Interviewer: The surface this antibody Fv covers on YoeB, a putative bacterial mRNA interferase, is mostly strands and loops, with aromatic side chains among charged ones.

The target sequence is: MRLQWDEQAWQQYVDWQAADGKIVLKINALIKECQRTPFSGTGKPEALKGNLRGYWSRLITQEHRLVYRIEGDILLILQYRYHYGDR

The starting antibody is: VH: QVQLVQSGAEVKKPGASVKVSCKASGYISPFAAIHWVRQAPGQGLEWIGKILLRNGKTHFNQKFEDRATLTVDRSTSTVYMELSSLRSEDTAVYYCAKEENYHLDYWGQGTTVTVSS VL: DIQMTQSPSSLSASVGDRVTITCRTSGNIDNVLAWYQQKPGKAPKLLIYNAKVLEDAVPSRFSGSGSGTDYTLTISSLQPEDFATYYCQHAYLKSATFGGGTKVEIK

The predicted pose of the binder on its target:
């Protein structure tokens, strides 16, 4: 499964690499798990509704979620903020 | 709203080929996959294969690998399925469908292909 | 390759009945399973995706359950519009497959 980042999600991931290595390890573990078992596993995987219908989330922290979906052979990583949708 | 509109019914003789089109309207992700599924009269759903819109890569049910061809025209948002060396048992309704998270959320209306002498 | 066994192949039921349909798989599919309803002359319609998640506008009398290799579609109180054929489906990476179907008929 190939990995693709939304531009804003990629920028947040890069920012975390400079700021907090533990967050990056959690994100990496969640992504690896999503590539194998996209709808079950750690981080309380949850189907999103409304504007984000078709996307799933997993907890990175109490305030941040990994948001993703599968299209074709791609795992798409959408912007992750401490609430669903843009704030 | 996504809609998949397929070409009209086809009648073919054994040994011929058929090419069915599936045109998407509305927004479809450039990374999406389009599946083809058929249903013979009184029978269940049978998966034929899929095509990835981003690069045209295909995957097939082994049963169809040597007779089925899937192509995409990105400029018209149209996917084509061609089935060659037709036999009477290929008589079926042929559907295209869009994949999301490994399920098929939008389906075309179906194209009846009849193979008879 | 994942093999899917759907049962029963047909059943007869009355309006108001609770109906269960099972789909068993040859290996663990980790909830990557969908359920479809098909009426004669129509394309299949998605009911449930990812084993348990109800598609928008699908009535709440439909539910999905199970995990691993055993999955179930339940209709809690059958309505006249629910007489149809039901299919389970799995897809992962390069392949997809359907169960054999379950025809739900009026008694």
């Amino acid at each position: 499964m190939r990995l693709q980042w939304d531009e804003q999600a990629w920028q947040q991931y890069v920012d975390w690499q400079a700021a907090d290595g533990k967050i990056v390890l959690k994100i990496n573990a969640l992504i690896k798990e999503c590539q194998r078992t996209p709808f079950s596993g750690t981080g309380k995987p949850e189907a999103l509704k409304g504007n984000l219908r078709g996307y799933w989330s997993r907890l990175i922290t109490q305030e941040h979620r990994l948001v993703y979906r599968i299209e074709g052979d791609i795992l798409l990583i959408l912007q992750y903020r401490y609430h669903y949708g843009d704030r | 709203q996504v809609q998949l509109v397929q070409s009209g019914a086809e009648v073919k003789k054994p040994g011929a080929s058929v090419k069915v089109s599936c045109k998407a309207s509305g927004y479809i992700s450039p990374f999406a996959a389009i599946h083809w599924v058929r249903q013979a009269p009184g029978q269940g759903l049978e998966w034929i294969g899929k095509i990835l819109l981003r690069n045209g890569k295909t995957h097939f049910n082994q049963k169809f690998e040597d007779r089925a061809t899937l192509t995409v025209d990105r400029s018209t948002s149209t996917v084509y399925m061609e089935l060659s060396s037709l036999r009477s048992e290929d008589t079926a309704v042929y559907y295209c469908a869009k994949e999301e998270n490994y399920h098929l959320d939008y389906w075309g209306q179906g194209t009846t292909v009849t193979v008879s002498s | 390759d994942i093999q899917m066994t759907q049962s029963p192949s047909s059943l007869s039921a009355s309006v108001g009945d609770r109906v269960t349909i099972t789909c068993r798989t040859s290996g663990n599919i980790d909830n990557v399973l969908a359920w479809y309803q098909q009426k004669p002359g129509k394309a299949p319609k998605l009911l449930i995706y990812n084993a348990k998640v109800l598609e928008d506008a699908v009535p709440s009398r439909f539910s999905g359950s199970g995990s691993g290799t055993d999955y179930t579609l339940t209709i809690s109180s059958l309505q006249p519009e629910d007489f149809a054929t039901y299919y389970c489906q799995h897809a992962y990476l390069k392949s997809a497959t359907f169960g054999g179907g379950t025809k739900v008929e009026i008694k």

How should we read the results?

Designer: Every structure and effect on binding comes from computation, not experiment. Numbering is sequential along each chain. Antibody residues are marked heavy or light, and all others are the target's.

Interviewer: The first candidate is heavy S29N + heavy A33N + light Y92E. Heavy Ser29 hydrogen-bonds to Glu71, heavy Ala33 grazes Gly72, and light Tyr92 hydrogen-bonds to the backbone of Gln35 and Arg36. How does it rank?

Designer: Far below the start in predicted binding. No reliable pose emerges, so contacts cannot show which substitution is responsible. The start remains the working design.

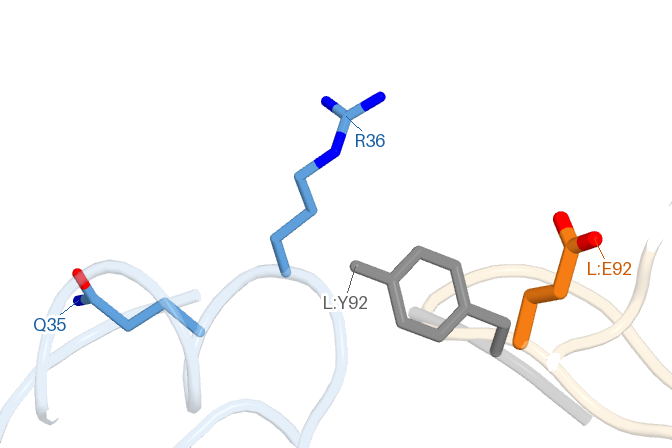
Light Y92E near target Gln35 and Arg36, with the old side chain gray, the new one orange and target residues blue. Dashes in these pictures mark polar contacts in a single prediction; the text counts only contacts that most of the models share.

Interviewer: Heavy Glu99 brushes Gly72, and light Val53 rests against Ala47 and Trp56. Is heavy E99Y + light V53L likely to reinforce the interaction?

Designer: No, it is predicted to undermine it severely, and the antibody's placement is uncertain. Both side chains grow, so crowding is one possibility.

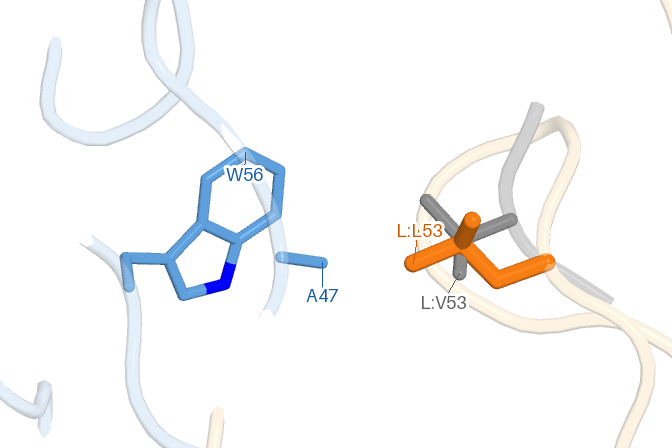
Light V53L beside target Ala47 and Trp56.

Interviewer: Heavy Asn101 lies against Phe39 and hydrogen-bonds to the backbone of Gly54 and Ile70. Light Tyr49, in the framework, just reaches Arg53. What is the net effect of heavy N101D + light Y49K?

Designer: A large predicted loss, without a dependable pose. Aspartate lacks asparagine's side-chain hydrogen-bond donor, which may matter against target backbone, though the lysine could also contribute.

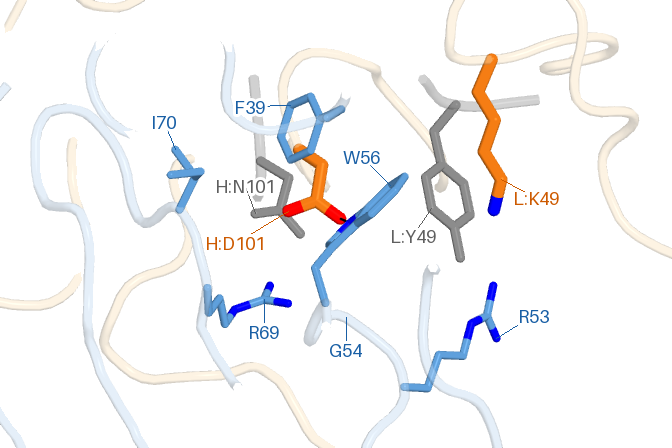
Heavy N101D + light Y49K with target Phe39, Arg53, Gly54 and Ile70.

Interviewer: Is heavy N101A + light N50Y + light V53I an upgrade? It alters that same heavy asparagine, light Asn50 against Phe39 and Trp56, and light Val53 against Ala47 and Trp56.

Designer: No, a steep predicted downgrade, with the geometry unresolved. Alanine cannot make side-chain hydrogen bonds, and the larger light-chain residues might crowd Trp56.

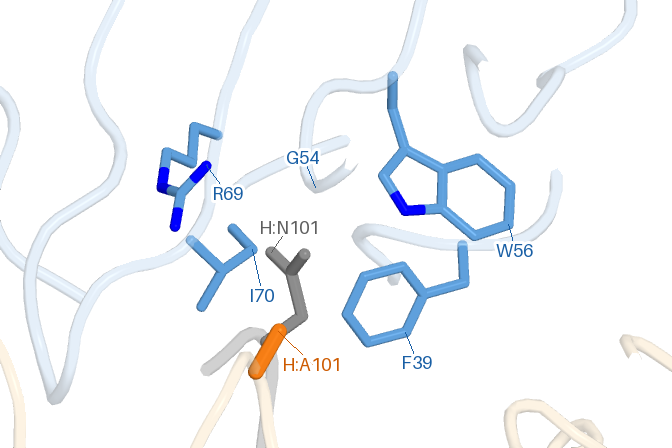
Heavy N101A among target Phe39, Gly54 and Ile70.

Interviewer: Light Val32 touches Phe39, while light Tyr49 skims Arg53. Which way does binding move with light V32I + light Y49F?

Designer: Upward in the prediction, so this becomes the working design. Light Ile32 stays on Phe39, and light Phe49 now meets Trp56. A few contacts fade, including light Val53 with Trp56. An added methyl and a removed hydroxyl plausibly suit this aromatic patch, but their effects cannot be separated.

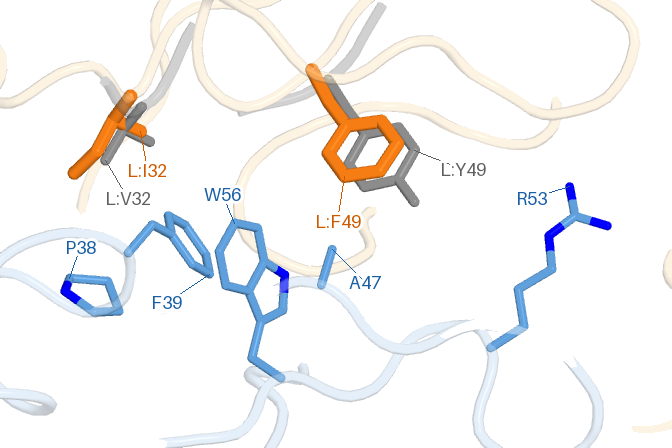
Light V32I + light Y49F with target Phe39, Arg53 and Trp56.

Interviewer: Heavy Phe31 sits against Gln4 and Ile74, its backbone hydrogen-bonded to that of Gly72. Light Asp56 forms a salt bridge with Arg53. Where does heavy F31Y + light D56H rank?

Designer: Far below the working design in computed binding, with no trustworthy pose. Losing the negative charge beside Arg53 is a possible cause.

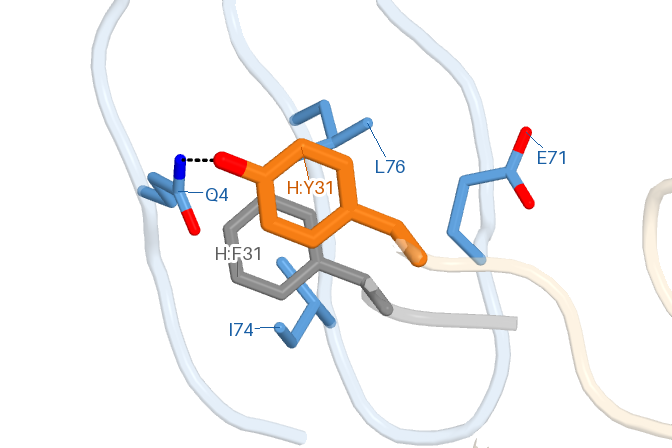
Heavy F31Y near target Gln4, Glu71 and Ile74.

Interviewer: Does heavy F31E + heavy L52I + light Y92R reinforce the interaction? Heavy Phe31 covers Gln4 and Ile74, heavy Leu52 contacts Gly72 and Asp73, and light Tyr92 bonds to Arg36's backbone.

Designer: No, the expected interaction is much weaker, and the new contacts are uncertain. A carboxylate may be a poor replacement for a ring against nonpolar Ile74.

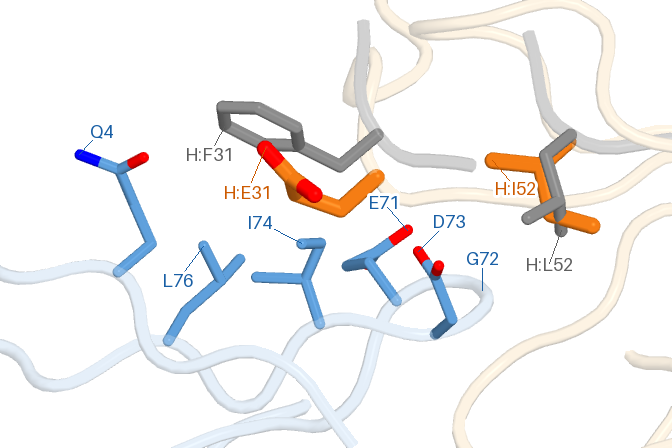
Heavy F31E + heavy L52I, laid onto the earlier design's pose, with target Gln4, Gly72, Asp73 and Ile74.

Interviewer: Heavy Arg54 pairs with Asp73 and touches Ile74, but lies near positively charged Arg2. Heavy Tyr102 contacts Met1, Pro38, Phe39 and Ile70. What does heavy R54Y + heavy Y102L do on balance?

Designer: About nothing to predicted binding, so neither is kept. Heavy Tyr54 hydrogen-bonds to Arg2 and Asp73, and heavy Leu102 retains Phe39 and Ile70. Relief from charge repulsion may offset the lost salt bridge and packing.

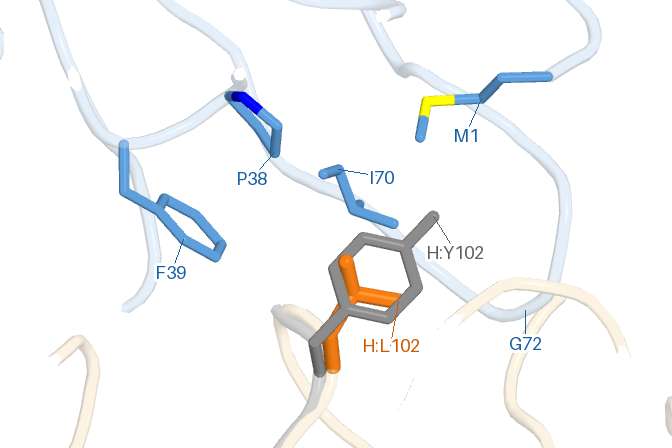
Heavy Y102L with target Met1, Pro38, Phe39 and Ile70.

Interviewer: Is heavy Y102H + light N50A + light L93M an upgrade? Heavy Tyr102 has those same contacts, light Asn50 lies against Phe39 and Trp56, and light Leu93 hardly reaches Met1.

Designer: Yes, a predicted upgrade, and all three carry forward. Heavy His102 keeps Phe39 and Ile70, light Ala50 keeps both aromatic neighbours, and light Met93 settles against Met1. Light Val53 also regains Trp56. Perhaps alanine lets the rings fit more closely while methionine adds reach.

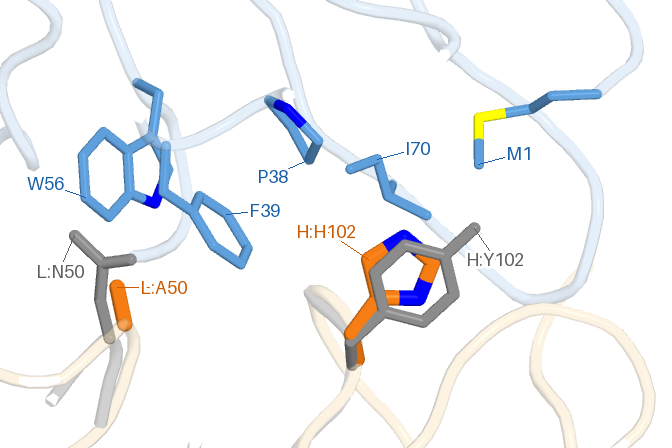
Heavy Y102H + light N50A with target Phe39, Trp56 and Ile70.

Interviewer: With heavy Phe31 on Gln4 and Ile74, and light Ala50 on Phe39 and Trp56, which direction does heavy F31L + light A50I take binding?

Designer: Sharply downward, as modelled, leaving no credible pose. Branched isoleucine may be too bulky by those rings, or leucine may fit worse than flat phenylalanine.

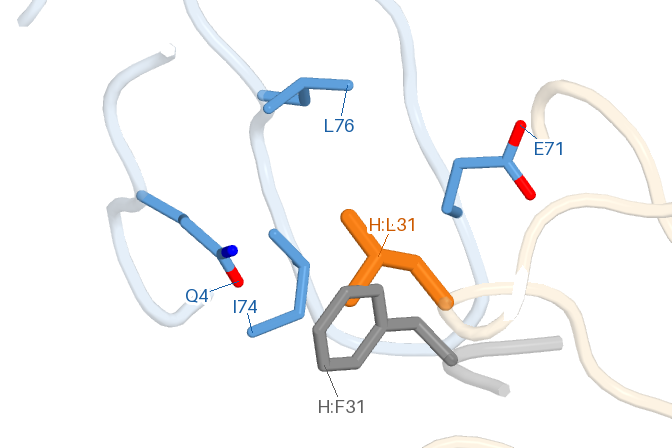
Heavy F31L beside target Gln4, Ile74 and Leu76.

Interviewer: Light A50V + light D56W replaces the alanine against Phe39 and Trp56 and the aspartate paired with Arg53. How does it compare?

Designer: Its predicted binding is far below the working design's, and its placement is unclear. Tryptophan cannot form the salt bridge, and even valine might crowd the aromatic patch.

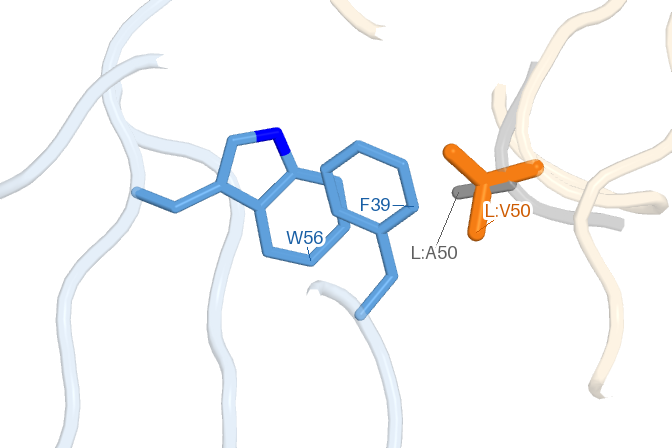
Light A50V beside target Phe39 and Trp56.

Interviewer: Heavy Glu99 grazes Gly72, heavy Glu100 forms a salt bridge with Arg69, and light Tyr92 now bonds to Gln35's backbone. Might heavy E99Y + heavy E100D + light Y92W strengthen the interaction?

Designer: No, it is predicted to weaken greatly, with no settled pose to explain why. Shorter aspartate might struggle to reach Arg69, though heavy E99Y also appears in an earlier large loss.

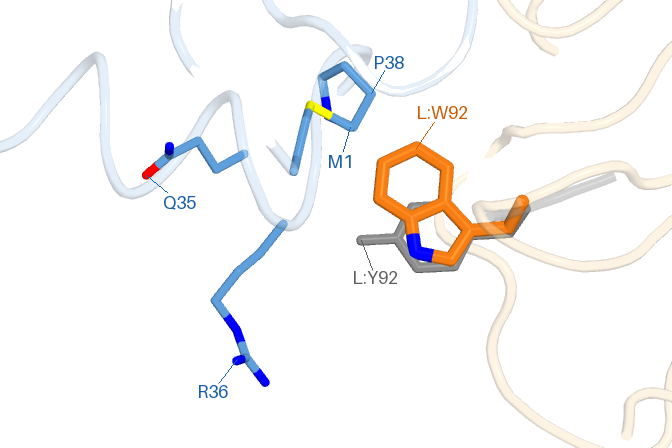
Light Y92W near target Met1, Gln35, Arg36 and Pro38.

Interviewer: Heavy F31Y + light Y92D changes the ring on Gln4 and Ile74 and the tyrosine bonded to Gln35. What is the net effect?

Designer: A predicted gain, giving a new working design. Heavy Tyr31 adds a hydrogen bond to Gln4 and packing against Glu71, but loses the Gly72 backbone bond. Light Asp92 has no lasting target contact, while light Ile32 gains Pro38. The new contacts may outweigh those lost, and suspicion for the earlier loss with heavy F31Y shifts toward light D56H.

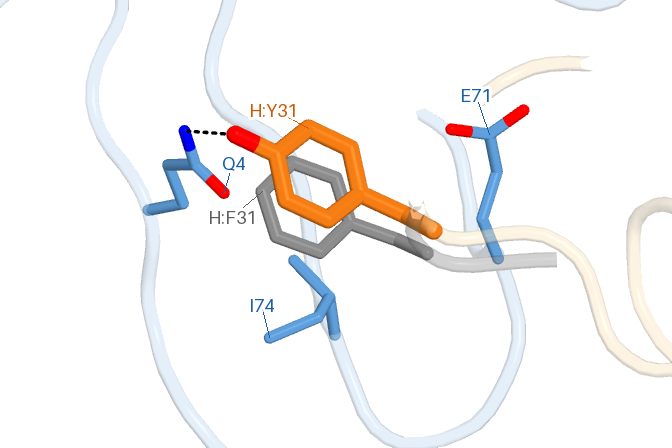
Heavy F31Y with target Gln4, Glu71 and Ile74.

Interviewer: Is heavy Y31A + heavy R54H + light V53L an upgrade? Heavy Tyr31 touches Gln4, Glu71 and Ile74, heavy Arg54 pairs with Asp73, and light Val53 contacts Ala47 and Trp56.

Designer: No, a major predicted downgrade. Heavy Ala31 keeps only Ile74, heavy His54 bonds to Arg2 but lacks the salt bridge, and light Leu53 loses Ala47. Heavy His102 also leaves Phe39, and light Phe49 leaves Trp56. The interface seems to loosen broadly.

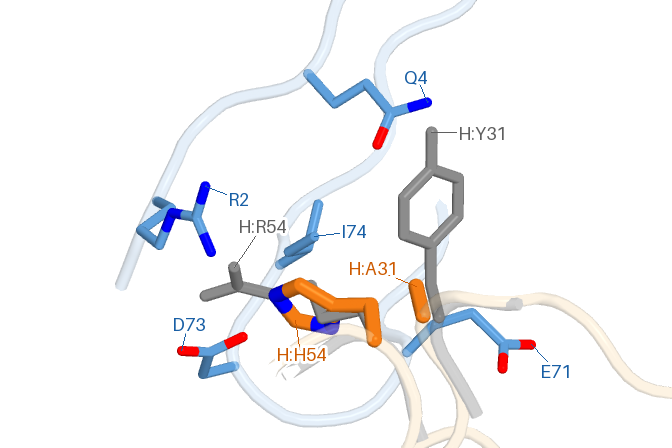
Heavy Y31A + heavy R54H with target Arg2, Gln4, Asp73 and Ile74.

Interviewer: Heavy Ser29 hydrogen-bonds to Glu71, and heavy Arg54 contacts Asp73 and Ile74. Which way does heavy S29L + heavy R54L move binding?

Designer: Downward in the prediction, so the working design stands. Heavy Leu29 leans on Arg69 and Glu71, heavy Leu54 has no stable contact, and heavy Glu100 now sits near like-charged Glu71. Leucines probably serve this charged region less well than polar partners.

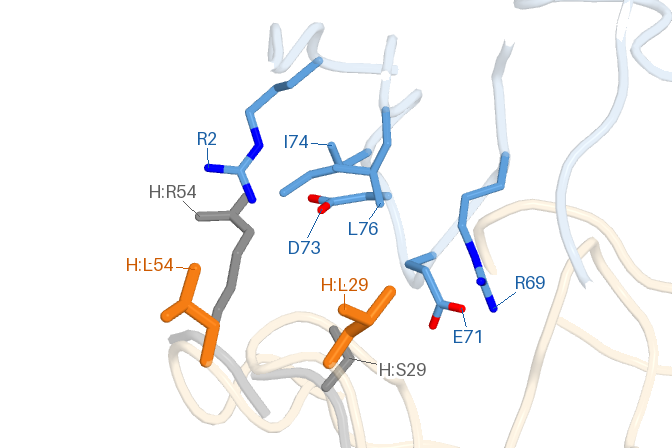
Heavy S29L + heavy R54L with target Arg69, Glu71, Asp73 and Ile74.

Interviewer: Heavy Tyr31 bonds to Gln4 and touches Glu71 and Ile74, while heavy His102 meets Phe39 and Ile70. Where does heavy Y31F + heavy H102L rank?

Designer: Above the working design in predicted binding, so both are kept. Heavy Phe31 trades the Gln4 hydrogen bond for the Gly72 backbone bond, and heavy Leu102 holds Phe39 and Ile70. Light Asp30 gains a backbone hydrogen bond with Ser40, and heavy Lys98 no longer sits close to Arg69. Leucine may suit its nonpolar neighbours better than histidine, though no candidate isolates it.

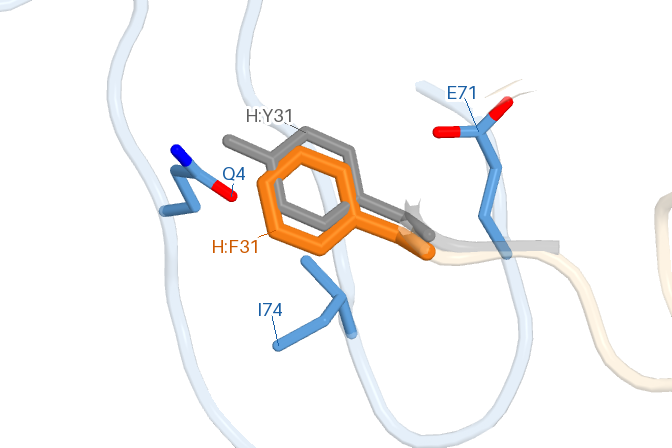
Heavy Y31F beside target Gln4, Glu71 and Ile74.

Interviewer: Which design is best overall?

Designer: That last one, predicted to bind far better than the start. It carries heavy Y102L + light V32I + light Y49F + light N50A + light Y92D + light L93M.

Its sequence is: VH: QVQLVQSGAEVKKPGASVKVSCKASGYISPFAAIHWVRQAPGQGLEWIGKILLRNGKTHFNQKFEDRATLTVDRSTSTVYMELSSLRSEDTAVYYCAKEENLHLDYWGQGTTVTVSS VL: DIQMTQSPSSLSASVGDRVTITCRTSGNIDNILAWYQQKPGKAPKLLIFAAKVLEDAVPSRFSGSGSGTDYTLTISSLQPEDFATYYCQHADMKSATFGGGTKVEIK

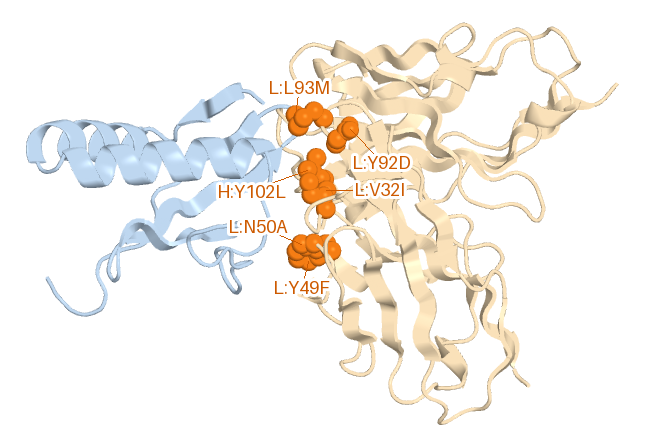
The final complex, with the target pale blue, the antibody pale orange and side chains that differ from the start as orange spheres.

Interviewer: What does this target want from a binder?

Designer: Substitutions always come in groups here, so individual preferences are inferences. The predictions favor close nonpolar packing around Phe39 and Trp56, from light Ile32, light Phe49, small light Ala50, light Val53 and heavy Leu102, with light Met93 reaching Met1. They favor phenylalanine or tyrosine at heavy 31 against Gln4 and Ile74, and heavy Asn101 bonding to the backbone of Gly54 and Ile70.

Around these, they favor polar partners: heavy Ser29 for Glu71, heavy Glu100 for Arg69, light Asp56 for Arg53, and arginine or possibly tyrosine at heavy 54 for Asp73. Light Tyr92's hydrogen bonds appear dispensable. The predictions argue against bulky or branched residues at light 50, enlarging light 53, tyrosine at heavy 99, removing the ring at heavy 31, and giving up heavy Asn101 or light Asp56.